The target is a thioredoxin from Breznakia, a member of a family of small proteins known for thiol-disulfide chemistry. The site is a patch of loops and helices around its CGSC motif.

Target sequence: MKRIYLLIIALLLVACTAKKTEDVAIELQPNKGEVVGITLNEVNQMVEDEDSFVVIFSQTYCGSCMSFFSQTDEYTTEVGLRLYDVTLDKEERSETENLELMEKHFSGFQTTPTIYVVSKGEIVGTLDSSKEEPTLDAYKTLLKESGVIK

Starting minibinder, 64 residues: MKKIELSEEEAREFFRDIEEGGPDAEYHAYILPPSDDPDYQKRIYRNKNGEEIKIKLPKKLLRQ

This is the structural model for those sequences.
């Protein structure tokens, strides 16, 4: 037990640089990654529970959403990430109510797709399709810079 | 920027093009202010060239 604690060398990771984001406590299961649909209320509850996760906000008939999934589904599976998907136009409430619920924890949301990395209830990374094309490379960069993957 | 209001038939054709990877498949966004129309959702699509298409989408088409 003591040798495993020392061999984990958590101090080495922390001591490398203070400017790099900390690792996000998301367990990856290589080749078992999947896209999992959840509701807006469920994702807000996950934030309030201080969970760590990755979520995409999407909607039907969204070309850049379809392009994102087409480019990334195989990679998501292979890297072993559970990517949560909130499809906003399937929510059973008005657009105004959806945006009000979004403002609770995802302030400034305007565009689908947008991917957030959440660490212990705090947003630590964002890929906003209005600012950057949501390509496979952008997705990998988001996950790496946010500390989800190495 | 191009702002057009499509008929329901034109909207179905536009969405078919999106599903098939046509020239309008690039992206869309919610644009404020939101619409609370019970029958329609307002959508704005913008391609890589910055062209916008504004659509009043019958909500019945979204509940597939």
């Amino acid at each position: 037990m003591k040798r495993i604690y020392l061999l984990i060398i958590a101090l080495l990771l922390v001591a490398c640089t203070a400017k790099k984001t900390e690792d996000v406590a998301i367990e990856l299961q290589p080749n078992k990654g999947e896209v999992v649909g959840i509701t807006l209320n469920e994702v807000n509850q996950m934030v309030e529970d201080e969970d760590s996760f990755v979520v995409i906000f999407s909607q039907t008939y969204c070309g850049s959403c379809m392009s994102f999934f087409s480019q990334t589904d195989e990679y998501t599976t292979e890297v072993g990430l559970r990517l949560y998907d909130v499809t906003l136009d399937k929510e059973e409430r008005s657009e105004t109510e959806n945006l009000e619920l979004m403002e609770k924890h995802f302030s400034g949301f305007q565009t689908t797709p947008t991917i957030y990395v959440v660490s212990k209830g705090e947003i630590v990374g964002t890929l906003d399709s209005s600012k950057e094309e949501p390509t496979l490379d952008a997705y990998k960069t988001l996950l790496k810079e946010s500390g989800v993957i190495k | 920027m191009k702002k057009i209001e499509l008929s329901e038939e034109e909207a179905r054709e536009f969405f078919r093009d999106i599903e098939e990877g046509g020239p309008d498949a690039e992206y869309h966004a919610y644009i404020l202010p939101p619409s609370d129309d019970p029958d329609y959702q307002k959508r704005i699509y913008r391609n890589k060239n910055g062209e916008e298409i504004k659509i009043k989408l019958p909500k019945k088409l979204l509940r597939q």

The structures here are computed, as is every verdict on whether binding rises, falls or holds; nothing is measured. Each variant is built on the best design so far, the baseline, and compared with it. The first baseline is the starting design, which the model cannot place on the target with confidence.

Would you expect Y30I to loosen the binder's predicted hold? No, it tightens it greatly, and this variant becomes the baseline. The binder now settles into a defined position, with I30, in its second strand, resting against the target's C62 and hydrogen bonding backbone to backbone with T112. A compact, branched side chain probably fits here better than tyrosine's long ring.

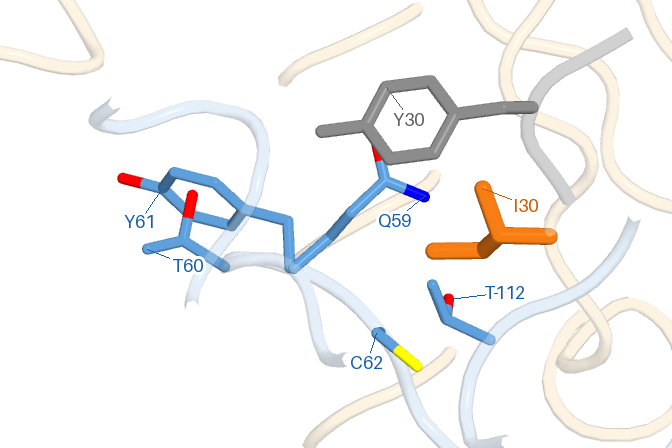
Y30I near target Y61, C62 and T112, with the old binder laid onto the new pose, the old side chain gray, the new one orange and the target blue. These views use one predicted model apiece and draw its polar contacts as dashes; a bond that most other predictions lack is treated as absent in the text.

With I30F and P34R, would the binder hold on more firmly? No, less firmly, by the prediction. F30 keeps the backbone bond to the target's T112 but loses contact with C62, while R34 lies against T96 and L99 as the loop proline did. Another ring at position 30 may fit poorly, though either change could be responsible.

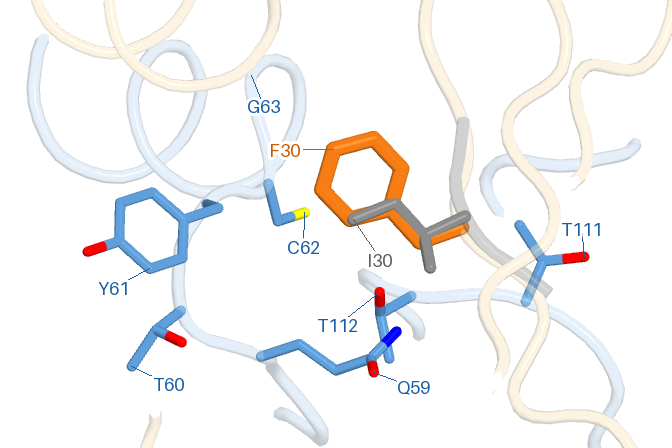
I30F beside target C62, T111 and T112.

Is predicted binding lost with I30S and R43P? Yes, it falls steeply, and no reliable placement remains. Serine offers little to press against the target's C62. In the binder's third strand, R43 had formed a salt bridge with target D89 and hydrogen bonded to T60; proline cannot replace that arginine and tends to disrupt strands. Either loss might be enough.

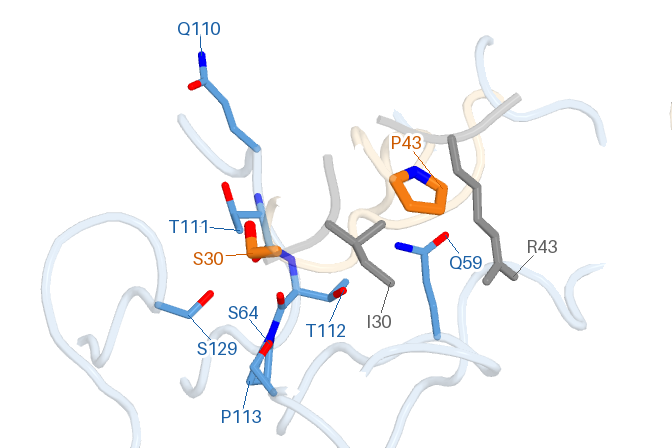
R43P and I30S laid onto the earlier pose, near target Q59, T111 and T112.

Consider A29H. Does it raise, lower or preserve computed binding? It lowers it. The alanine in the second strand only grazes the target's S64, T111 and T112. With histidine, the backbone here bonds to S64 and new contacts appear with Y61 and S67, but binder S35 stops leaning on E95. These shifts don't clearly explain the decline.

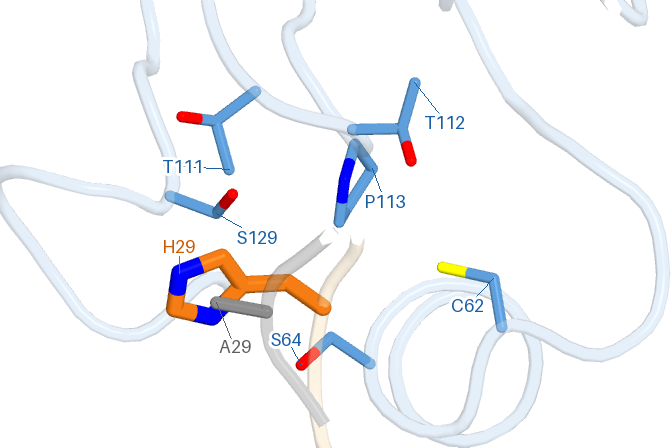
A29H among target S64, T111, T112 and S129.

Do F15L and R46I bring a gain in predicted affinity? Yes, a large one, and both enter the baseline. L15, in the first helix, sits against the target's Y61 as phenylalanine did, and binder I18 and E19 now join it. Position 46 makes no lasting contact either way. The smaller leucine may let the helix close around the tyrosine, but the pair shares the credit.

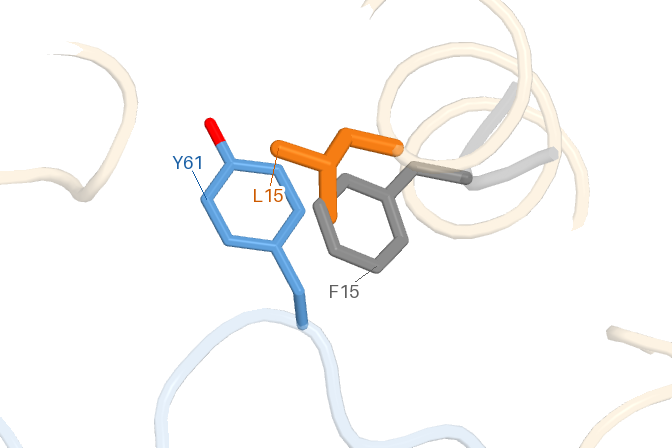
F15L next to target Y61.

Should A25K weaken the modelled grip? Yes, it does. This loop alanine just brushes the target's G63, and lysine adds only a glancing touch on S64, while binder L32 slips off E95. The long, charged side chain seems to find no useful partner.

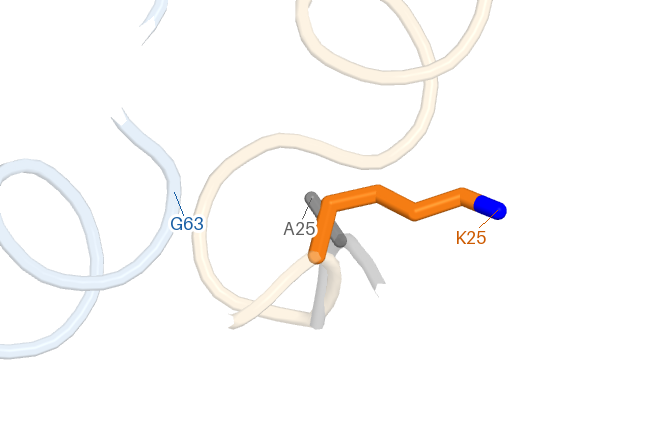
A25K next to target G63.

Had the change been P34T, would the predicted hold be firmer? No, much weaker. The binder's proline nestles against target L99, whereas threonine hardly reaches L99 or T96. Proline probably supplies both a nonpolar surface and the stiffness that shapes this loop.

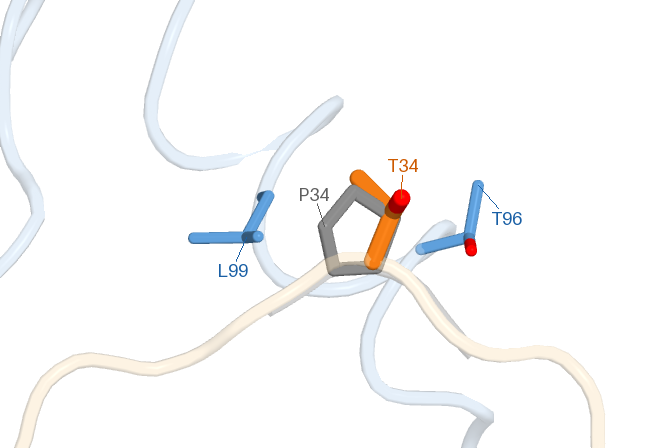
P34T beside target T96 and L99.

Does computed binding suffer with H28R and S35N? Yes, it declines. In the second strand, R28 gives up histidine's side-chain hydrogen bond to the target's S64 and reaches the backbone of S129 and S130. In the loop, N35 keeps serine's backbone bonds to E95 and T96 and adds side-chain contact with E95, which binder L32 lets go of. The new bonds don't pay off, and the contacts don't say why.

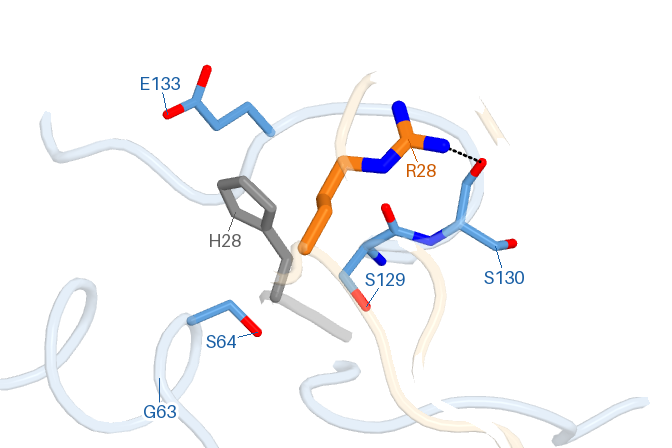
H28R among target S64, S129, S130 and E133.

Take I31H with S35Y. Is predicted binding raised, lowered or preserved? It is lowered sharply, and the binder's position becomes uncertain. I31 had only skimmed the target's Q110 and T111, while S35 held the loop against E95 and T96. Tyrosine may crowd that close approach, or histidine may unsettle the second strand.

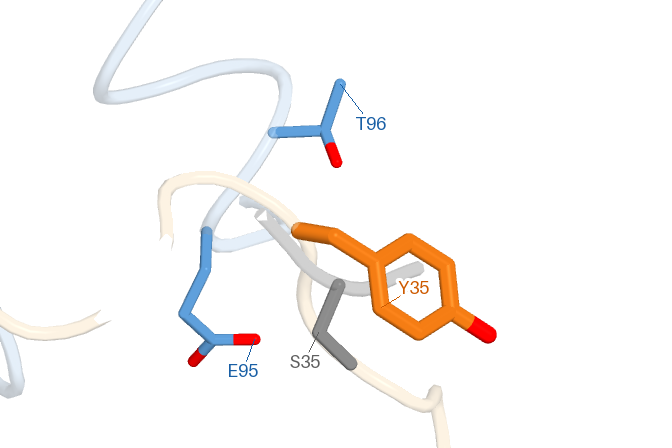
S35Y laid onto the earlier pose, by target E95 and T96.

Are L15F and L32E an affinity gain in the model? No, they are a heavy loss, leaving no trustworthy pose. L15 had rested on the target's Y61, and loop residue L32 on E95. Earlier designs docked with F15, so suspicion falls more on E32, which would put one negative charge beside another.

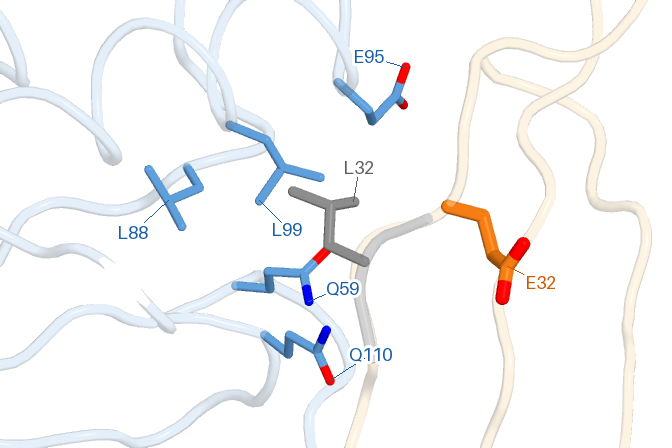
L32E near target L88, E95 and L99.

Would you expect P23N to loosen the computed hold? Yes, and by a lot. Neither residue keeps up contact with the target from this loop position, and the binder even gains contacts with L88 and T96, so the interface offers no explanation. Proline may be keeping the binder's own loop in shape.

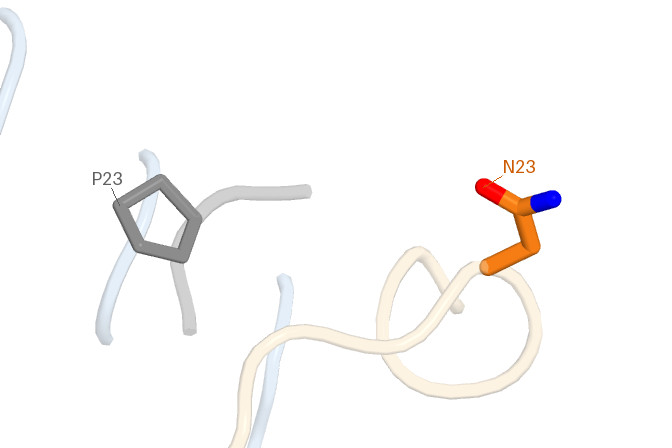
P23N, with the old binder laid onto the new pose and no target residue near enough to draw.

With K59A, would the binder be predicted to cling more firmly? No, less firmly. The lysine in the second helix lightly touches the target's E95, and alanine falls short of it. Nearby contacts reshuffle, with binder D36 and Q41 losing hydrogen bonds to S94 and E95. A positive charge near that glutamate plausibly helps even at a distance.

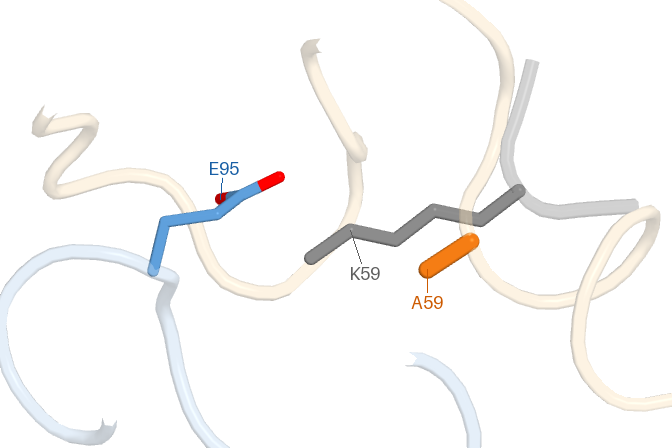
K59A near target E95.

Is modelled binding lost with R43I? Yes, it drops drastically, and the binder no longer docks convincingly. Isoleucine suits a strand but cannot reproduce arginine's salt bridge to the target's D89 or its hydrogen bonds to Q59 and the T60 backbone. This lone change suggests that those polar links anchor the third strand.

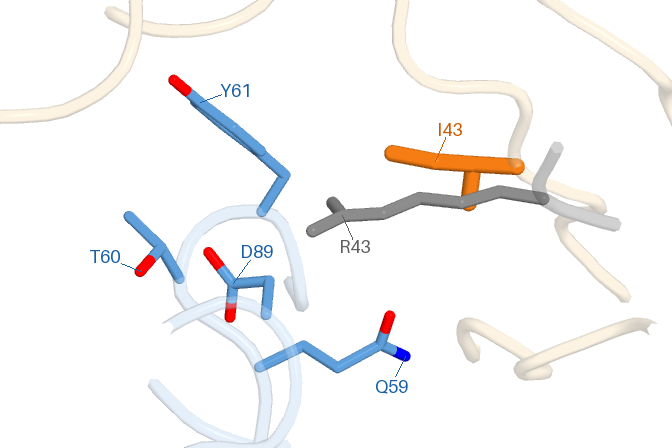
R43I facing target Q59, T60 and D89.

Consider H28Q and I46R. Do they raise, lower or preserve predicted binding? They roughly preserve it, and the baseline stays. Q28 trades histidine's side-chain bond to the target's S64 for close packing and backbone pairing with G63 and S64. The restored R46 only grazes S130. That hints that L15 drove the earlier gain, although Q28 could be masking a cost.

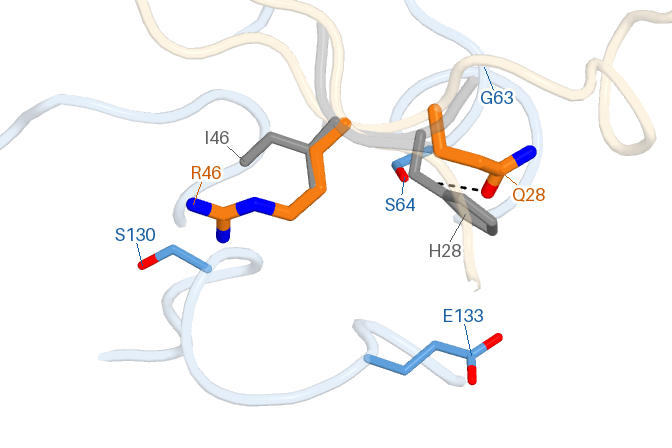
H28Q and I46R with target G63, S64, S130 and E133.

Is G22F a gain for computed affinity? No, it reduces it. The loop glycine has no regular target contact, and phenylalanine reaches the helix bearing the target's M66 and S70. That extra surface may not make up for losing glycine, which allows backbone turns that other residues resist.

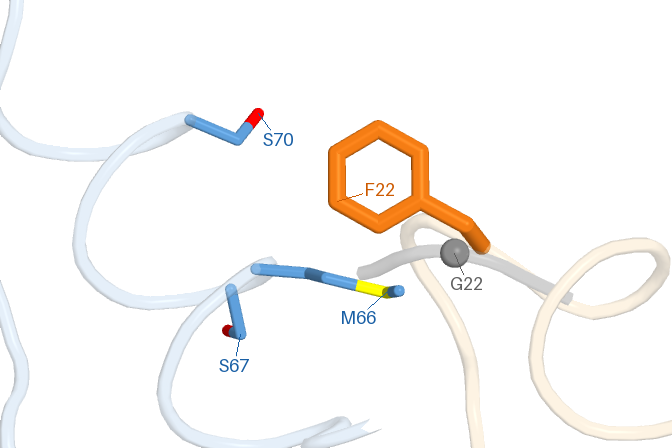
G22F beside target M66, S67 and S70.

Should H28R with A29H loosen the predicted grip? No, it tightens, and both changes join the baseline. R28 lies along the target's G63 and S64, pairs with their backbone and forms a salt bridge with E133 that histidine did not make. H29 extends alanine's contact with T111 to S129 and S130, and binder Y27 gains a backbone bond to G63. Each change appeared earlier in a losing variant, so they may depend on each other, though those variants also differed elsewhere.

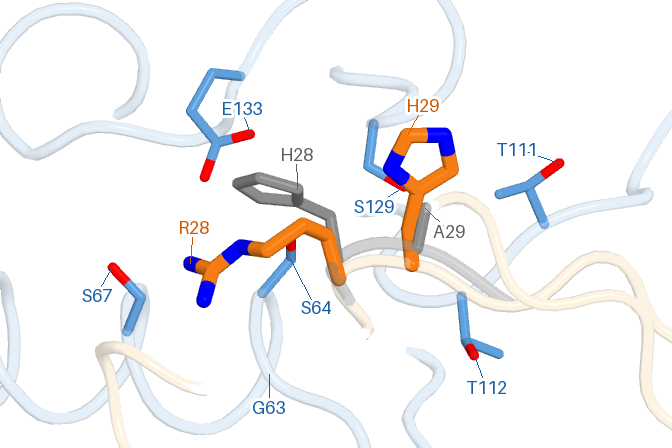
H28R and A29H among target G63, S64, T111, S129 and E133.

Had the changes been P33V and S35N, would the modelled hold be firmer? No, far weaker. Valine, like proline, merely skims the target's E95 and L99, and N35 again adds contact with E95. Meanwhile, binder P23, which in this baseline rests on M66, S67 and S70, comes away. A more flexible loop may shift the binder, but N35 has now featured in two losses and could share the blame.

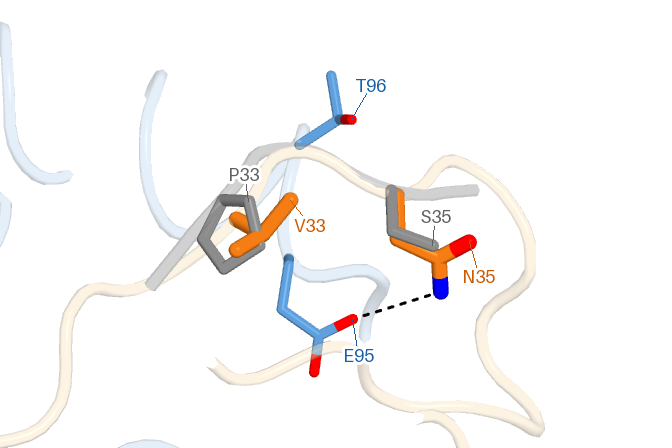
S35N and P33V by target E95 and T96.

Does predicted binding fall with L15A and Y40H? Yes, a long way. A15 still meets the target's Y61, though with less surface to offer, and H40 in the third strand is as marginal to E95 as tyrosine was. Binder P23 again leaves the target's helix. Either change could also weaken the binder's own packing.

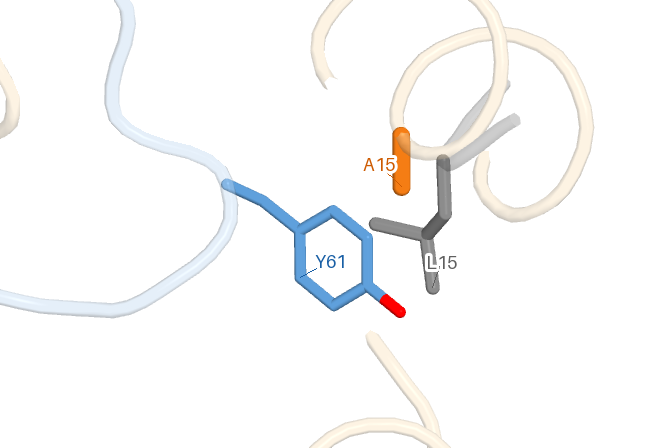
L15A next to target Y61.

Consider L15I. Does it raise, lower or preserve computed binding? It lowers it dramatically. Isoleucine still touches the target's Y61, and the only contact lost is binder R28's packing on G63, which hardly accounts for the drop. Isoleucine branches closer to the backbone than leucine, which may suit this helix less well.

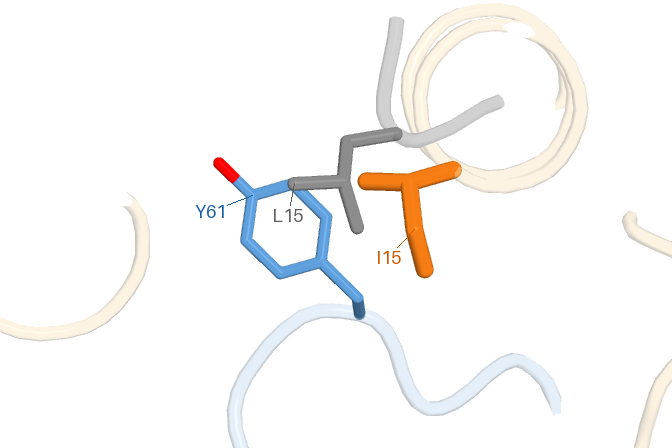
L15I next to target Y61.

The best design overall carries F15L, H28R, A29H, Y30I and R46I. It has a confidently modelled interface and is predicted to bind far better than the start.

Final sequence: MKKIELSEEEAREFLRDIEEGGPDAEYRHIILPPSDDPDYQKRIYINKNGEEIKIKLPKKLLRQ

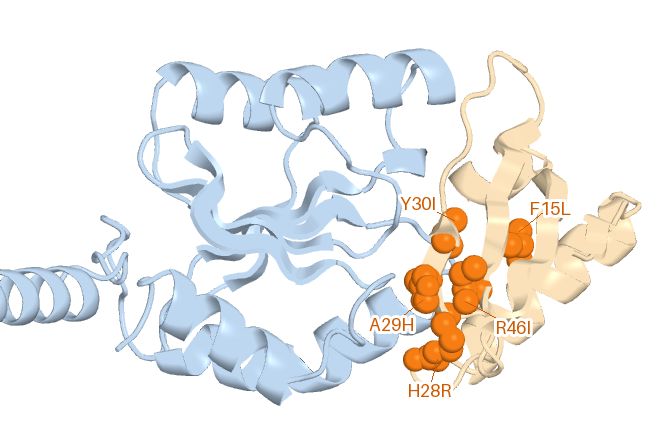
The final complex, with the target pale blue, the binder pale orange and side chains that differ from the start as orange spheres.

So what does this target want? The predictions favor a binder strand that hydrogen bonds to the backbone at target G63, S64 and T112, with a compact isoleucine at binder position 30 against C62. They favor leucine at 15, joined by I18 and E19 around the target's Y61. Positive side chains do well opposite the target's acids: R43 at D89, K59 at E95 and, with H29 alongside, R28 at E133. In the loop along target E95, T96 and L99, they favor nonpolar L32, rigid P34 and small S35.

The predictions argue against aromatic rings at binder position 30, a nonpolar replacement for R43 and, more tentatively, an acid at 32. They also discourage swapping out the loop's glycine 22 or prolines 23 and 34, or trading L15 for even a close relative. Extra contacts alone are a poor guide, since several variants gain them and still lose predicted affinity.